# Substitutions in a minibinder against a YCII-related domain

The target was a YCII-related domain-containing protein from Phycisphaerales, possibly one domain of it.

Target sequence: MASRQIILFQPSDPEDASAGMVELGSPGSIEQKLRAYNIAADGGKGALGTISLYGPGLVIEVPSASDQVNQLMASVDDEETAWPVLARICREQGWKLMDPESGRTFM

Starting binder: MSRDQRELLREIEEFGVRLDDRGRVVLGSEPERYGLTEREIQELAFIARLVARVRRISSAFLSNLREQAQPVIRRIRRR

Predicted structure:
Amino acid sequence: MASRQIILFQPSDPEDASAGMVELGSPGSIEQKLRAYNIAADGGKGALGTISLYGPGLVIEVPSASDQVNQLMASVDDEETAWPVLARICREQGWKLMDPESGRTFM
Amino acid sequence: MSRDQRELLREIEEFGVRLDDRGRVVLGSEPERYGLTEREIQELAFIARLVARVRRISSAFLSNLREQAQPVIRRIRRR
């Protein structure tokens, strides 16, 4: 039933994702970065305190209340479509994907 | 949902940031009474929604979420 939930974050040590995370940037800067991957708002209302960005097979929720965003939640609807996009984002931005249920990080 | 997840949600709910059956944020009167800012309400709301959507959050990630909530919780519970 539910989409697969994945966390996007930036590790403080790119060689050791367990060492912690640093902020990803401001909501606006994240929105601008993700636009390059065809992930953008559709003009609709978001949930309280979030901006929803729609992309190929996925939706990314960006916390919008703080200038300092620590993580994003991606809801993946179509893994075959979304996975190549997520992999490119991680490679180009230095972000990692985490499975929130296991805590396992993957790229 | 794990016991630790439910505990974090209960802490957030004490401040009047609650979720309805559909996972939407419903505010009680507590945010006004505690003097929560709009930013603080929205930060707690995001954490609550994230915690509620994942069946089991890893302990490391849950600890990170607790740390993100602490500035608000500590401010309200001071003394």

All structures and binding outcomes here were predicted by computation, and none came from an assay.

## 1. L50I + R53W

Binder residues Leu50 and Arg53, in helix 3, lay against target Met73, and Arg53 formed a salt bridge with target Glu61. The mutant was classified as affinity-neutral in the prediction, so the starting binder remained the parent sequence. Ile50 met target Gln71, while Trp53 covered target Gln5, Met73 and Pro100. The broad ring may have compensated for the lost charge pair.

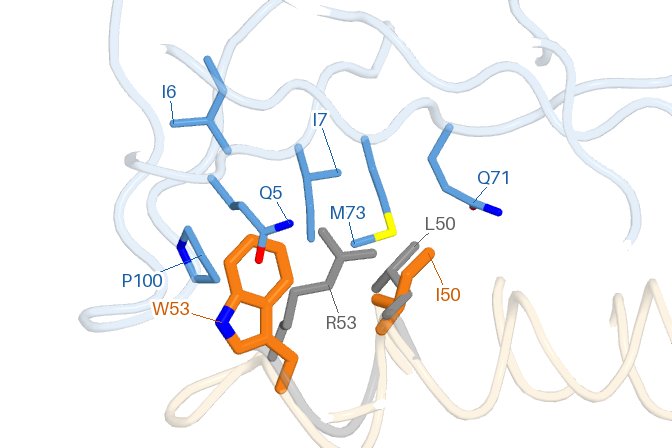
L50I + R53W near target Gln5, Gln71, Met73 and Pro100, with old side chains gray, new ones orange and target residues blue. In every panel, a dashed line is a polar contact in that particular model; only those that persist from model to model count as bonds in the text.

## 2. F46K + I57L

Binder Phe46, in helix 3, rested on target Thr50 and Pro63, and loop residue Ile57 grazed target Pro100 and Glu101. Predicted binding went down sharply. No reliable complex emerged, though placing a charge against proline was plausibly costly.

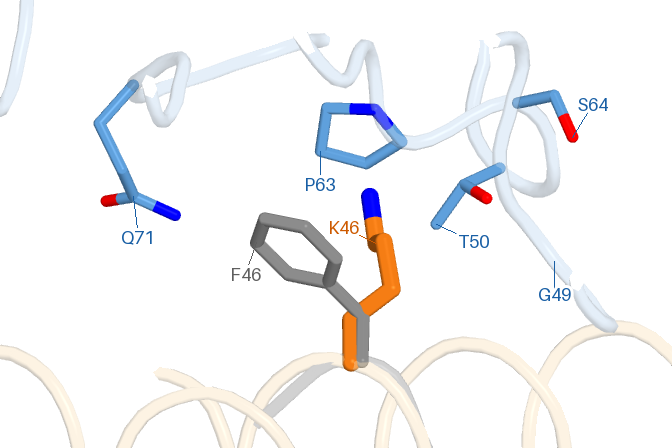
F46K overlaid on the parent pose, near target Thr50 and Pro63.

## 3. R49E + R56L

Binder Arg49, in helix 3, formed a salt bridge with target Glu61, while loop residue Arg56 brushed target Pro100 and Glu101. The pair was flagged for a large predicted affinity loss. The binder could not be placed with confidence, perhaps because Glu49 repelled target Glu61.

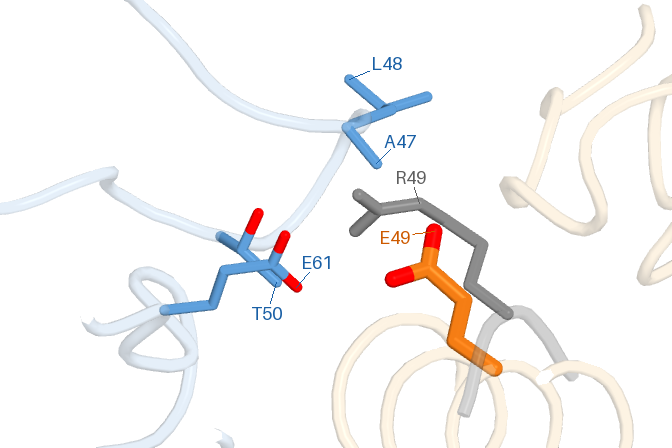
R49E near target Thr50 and Glu61.

## 4. E43F + F46I

In binder helix 3, Glu43 skimmed target Ala65 and Ser66, and Phe46 covered target Thr50 and Pro63. This step was a predicted setback. The pose was uncertain, leaving the cause unresolved.

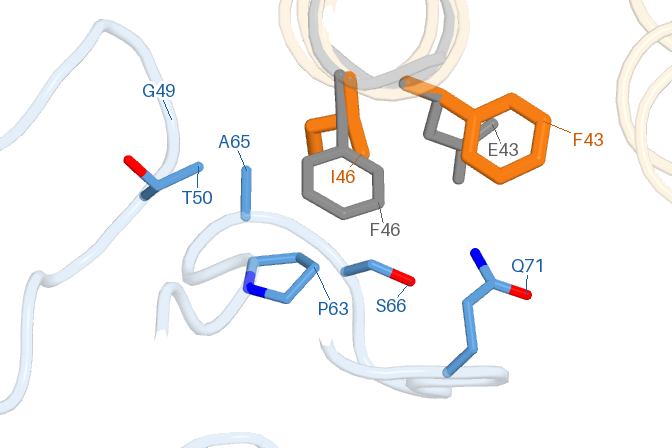
E43F + F46I near target Thr50, Pro63, Ala65 and Ser66.

## 5. Q42V + F46V

Binder Gln42 contacted target Leu48, Gly49 and Ala65, one turn from where Phe46 met target Thr50 and Pro63. The substitutions left predicted binding about as it was, and were not kept. Val42 retained only target Ala65 and Val46 only target Pro63, and binder Arg39 lost its hydrogen bond to target Ala65. New contacts from binder Val54 to target Gln5 and binder Arg56 to target Glu101 may have offset these losses.

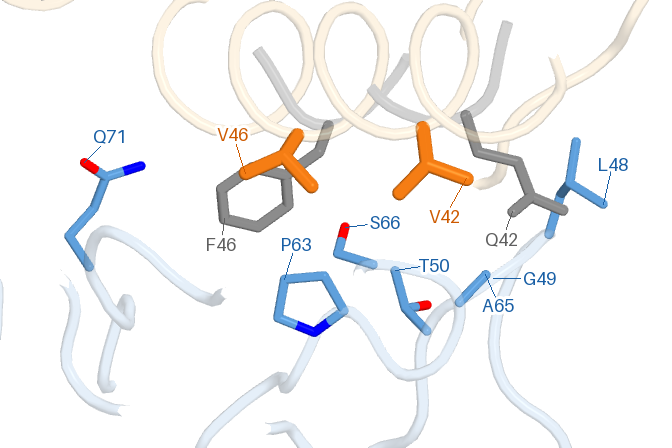
Q42V + F46V near target Leu48, Gly49, Pro63 and Ala65.

## 6. R55H + S58T

In the binder loop, Arg55 lightly touched target Glu101, and Ser58 shared a backbone hydrogen bond with target Pro100. The mutant was classified as strongly affinity-enhancing in the prediction and became the parent sequence. His55 took over the backbone bond and leaned on target Glu101, while Thr58 only grazed target Gly103. Binder Ala45, Phe61 and Asn64 gained contacts with target Leu48, Gln71 and Asn70, respectively. The branched threonine may have reshaped the loop, but neither substitution was tested alone.

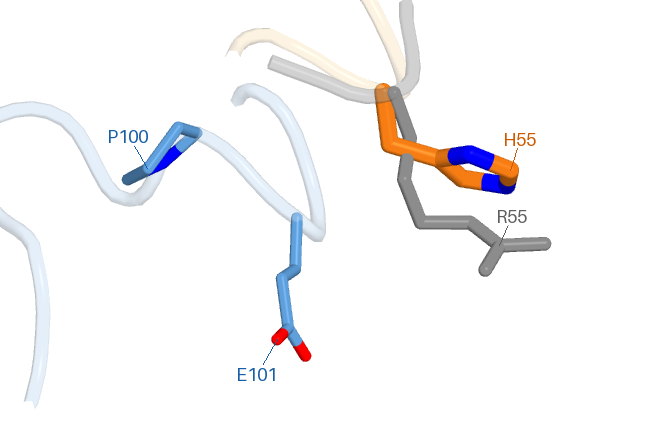
R55H near target Pro100 and Glu101.

## 7. E43Q + T58F

Binder Glu43 now rested on target Ala65, and Thr58 scarcely reached target Gly103. Computed binding went down steeply. Gln43 made only glancing contact, and Phe58 lay against target Phe9, Ser18 and Met98. Binder Arg49 left target Met73, and binder Asn64 lost its hydrogen bond to target Gln71. Accommodating the ring may have disturbed the surrounding fit.

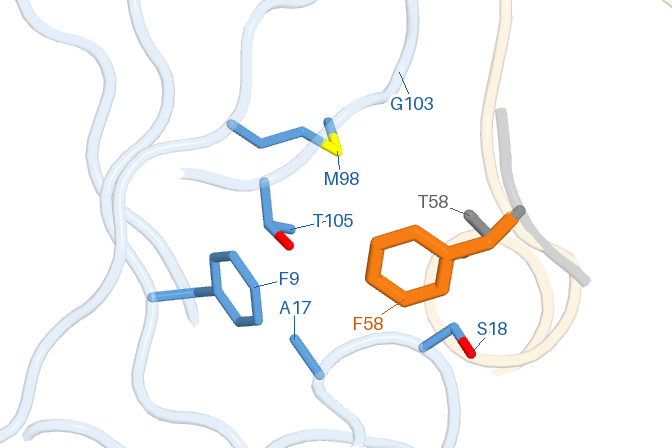
T58F near target Phe9, Ser18 and Met98.

## 8. L27M + F61Y

Binder Leu27, in strand 2, touched target Leu48, and Phe61, in helix 4, sat among target Ile7, Met21, Gln71 and Met98. The prediction flagged a large affinity loss. There was no dependable pose, but the mostly nonpolar site may have disfavored a tyrosine hydroxyl.

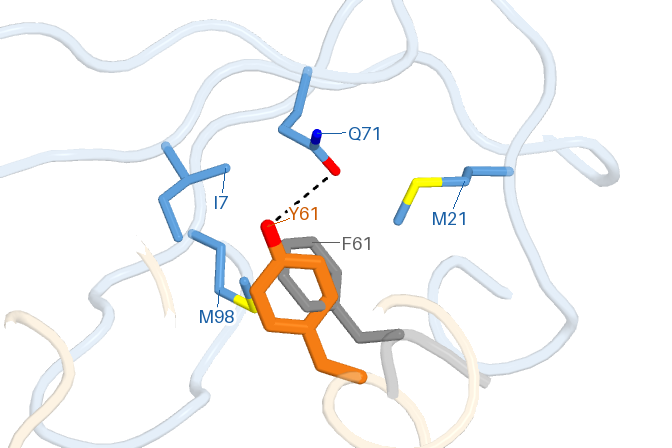
F61Y among target Ile7, Met21, Gln71 and Met98.

## 9. R56N + N64Y

Binder Arg56 contacted target Ser102, while Asn64, in helix 4, met target Met21 and Asn70 and hydrogen-bonded to target Gln71. This step was a major predicted setback. The complex was poorly defined, although tyrosine was probably too long to reproduce the asparagine's bond.

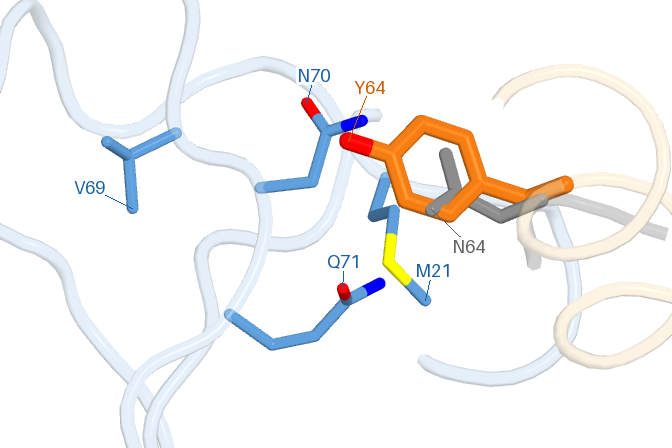
N64Y overlaid on the parent pose, near target Met21, Asn70 and Gln71.

## 10. R53Q + A60F

Binder Arg53 hydrogen-bonded to target Gln5 and lay on target Met73, while Ala60, in helix 4, skimmed target Ser18 to Gly20. The substitutions greatly weakened predicted binding. Gln53 kept only target Met73, which lost contact with binder Phe46 and Arg49, and Phe60 pressed on target Ser18 and Gly20. Either the missing hydrogen bond or the added bulk could have been responsible.

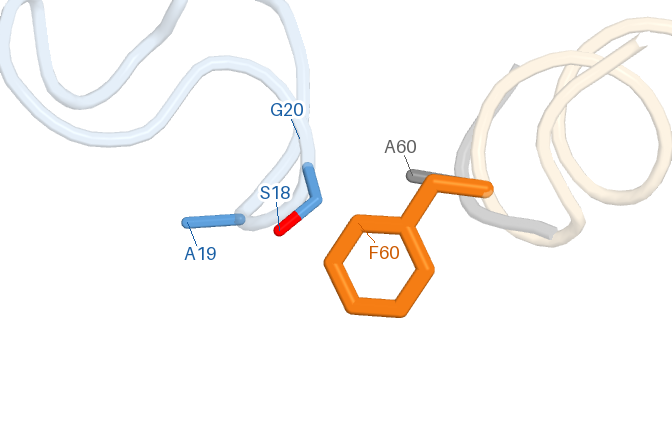
A60F near target Ser18, Ala19 and Gly20.

## 11. V25W + L65Y

Binder Val25, in strand 2, rested on target Leu48, and Leu65, in helix 4, brushed target Gln71. The prediction classified the mutant as strongly affinity-reducing. Without a trustworthy pose, crowding by the larger rings remained a conjecture.

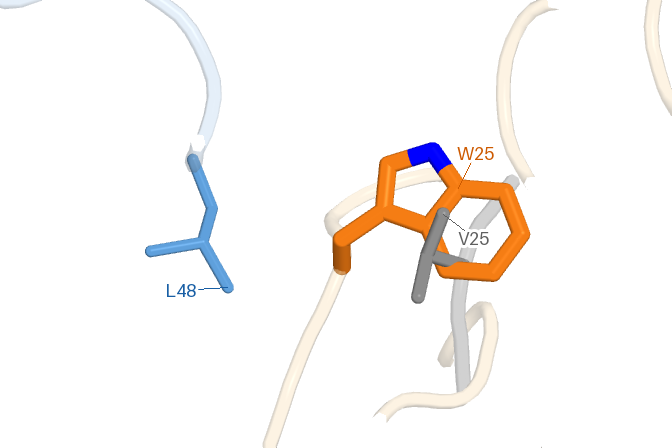
V25W beside target Leu48.

## 12. V54A + H55R

In the binder loop, Val54 contacted target Met98 and Pro100, while His55 bonded to the target Pro100 backbone and touched target Glu101. Predicted binding fell far below that of the parent sequence. Arg55 preserved the histidine's contacts, but Ala54 no longer reached target Met98, and binder helix 3 lost contacts with target Leu48, Ala65 and Met73. Reduced hydrophobic packing at position 54 seemed the likelier cause.

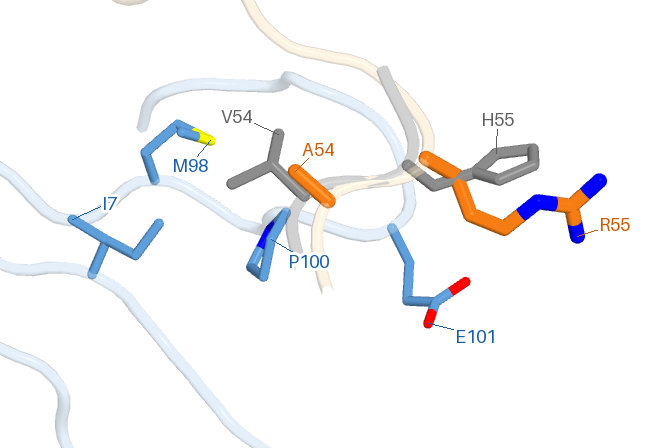
V54A + H55R near target Met98, Pro100 and Glu101.

## 13. E43A + N64R

Binder Glu43 lay on target Ala65, and Asn64 engaged target Met21, Asn70 and Gln71. The pair was flagged for a predicted affinity loss. Ala43 scarcely reached the target, and Arg64 kept only target Met21. Binder Phe46 shifted from target Thr50 and Met73 to Glu61. A new salt bridge from binder Arg53 to target Glu61 apparently failed to repay the lost packing and hydrogen bond.

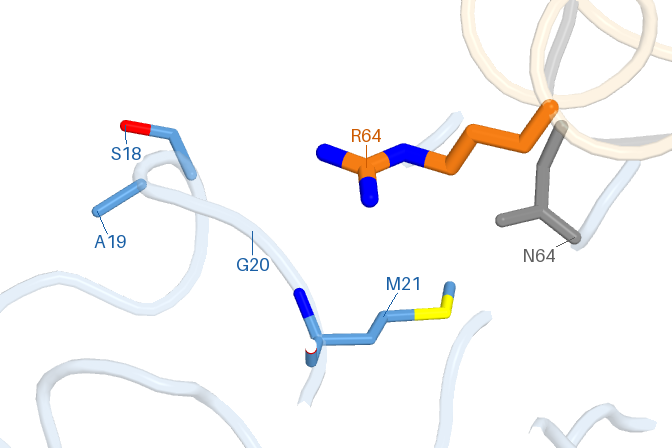
N64R near target Ser18, Gly20 and Met21.

## 14. Q42E + H55R

Binder Gln42 touched target Leu48 and Gly49, and His55 engaged target Pro100 and Glu101. This step was a predicted improvement, and the variant became the parent sequence. Both new residues kept the old contacts, and Arg55 added a salt bridge to target Glu101, although binder Ala45 left target Leu48. The charge pair may explain the gain, but Glu42 could also have contributed. The result further implicated V54A in step 12.

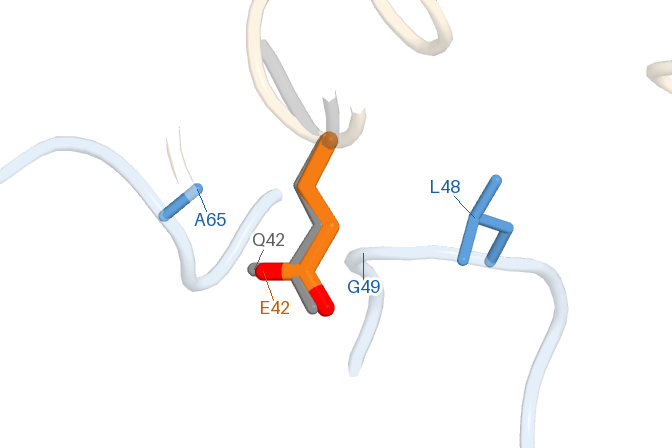
Q42E near target Leu48, Gly49 and Ala65.

## 15. E43Q + I57T

Binder Glu43 rested on target Ala65, while Ile57 had no consistent target contact. The substitutions weakened modelled binding. Gln43 retained its contact, Thr57 reached target Met98, and binder Arg53 left target Pro100. Binder Arg56 and Asn64 gained hydrogen bonds to target Pro100 and Asn70, respectively, so the contacts did not readily explain the decline.

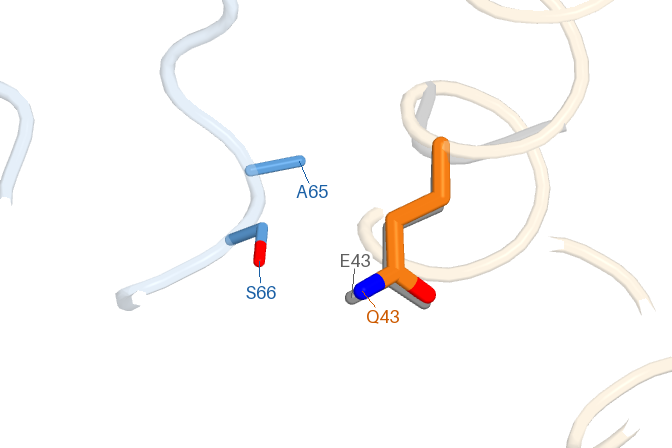
E43Q near target Ala65 and Ser66.

## 16. E43Q + T58F

The pair from step 7 was applied to the newer parent sequence, where Glu43 touched target Ala65 and Thr58 had no stable target partner. The mutant was classified as strongly affinity-reducing in the prediction. Gln43 kept its contact, and Phe58 met target Phe9, Ser18, Met21 and Met98. No contacts were lost elsewhere, so the losses in step 7 could not explain both results. The milder decline in step 15, which shared E43Q, suggested a cost from Phe58, perhaps through loop strain.

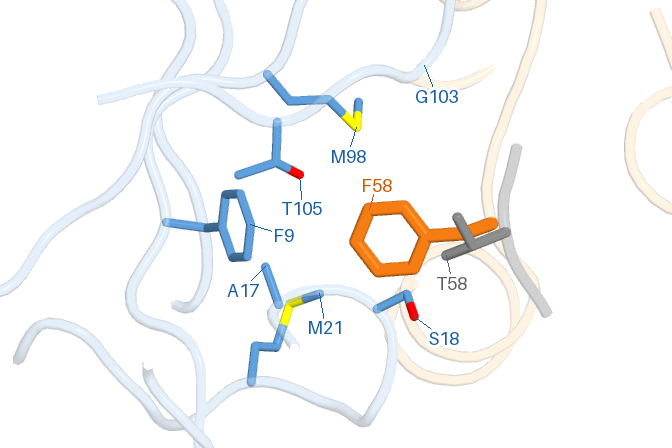
T58F near target Phe9, Ser18, Met21 and Met98.

## Final design and target preferences

The best design came from step 14 and was predicted to bind far better than the starting binder. Because position 55 had returned to arginine, it differed only by Q42E + S58T.

Final sequence: MSRDQRELLREIEEFGVRLDDRGRVVLGSEPERYGLTEREIEELAFIARLVARVRRITSAFLSNLREQAQPVIRRIRRR

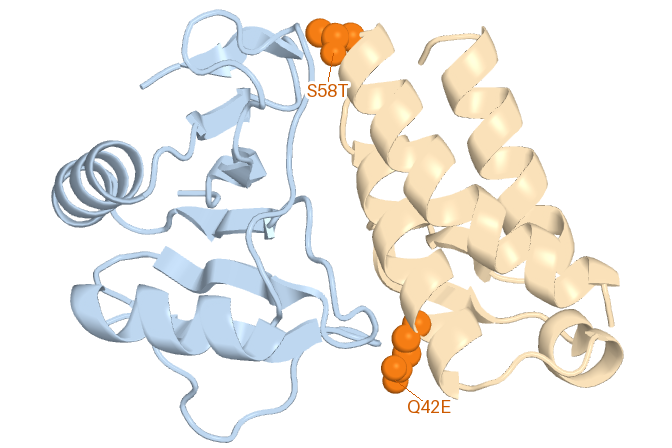
The final complex, with the target pale blue, the binder pale orange and the Q42E + S58T side chains as orange spheres.

The predictions favored a hydrophobic center, with binder Phe46, Leu50, Val54 and Phe61 covering target Pro63, Met73, Ile7 and Met98. Around it, they favored arginines at binder positions 49, 53 and 55 facing target Glu61 and Glu101, and the amides of binder Asn64 and Gln68 bonding to target Gln71. Binder Arg39 and Arg55 held the target backbone at Ala65 and Pro100, while binder Val25 and Glu42 flanked target Leu48. Threonine was favored at binder position 58 despite making little contact.

Because substitutions came in pairs, individual liabilities were inferred. The predictions disfavored binders with a charge at 46, an acid at 49, a smaller residue at 54, tyrosine at 61, a long side chain at 64, an aromatic ring at 25, 58, 60 or 65, or any tested replacement for Glu43. Added contacts alone did not reliably improve predicted binding.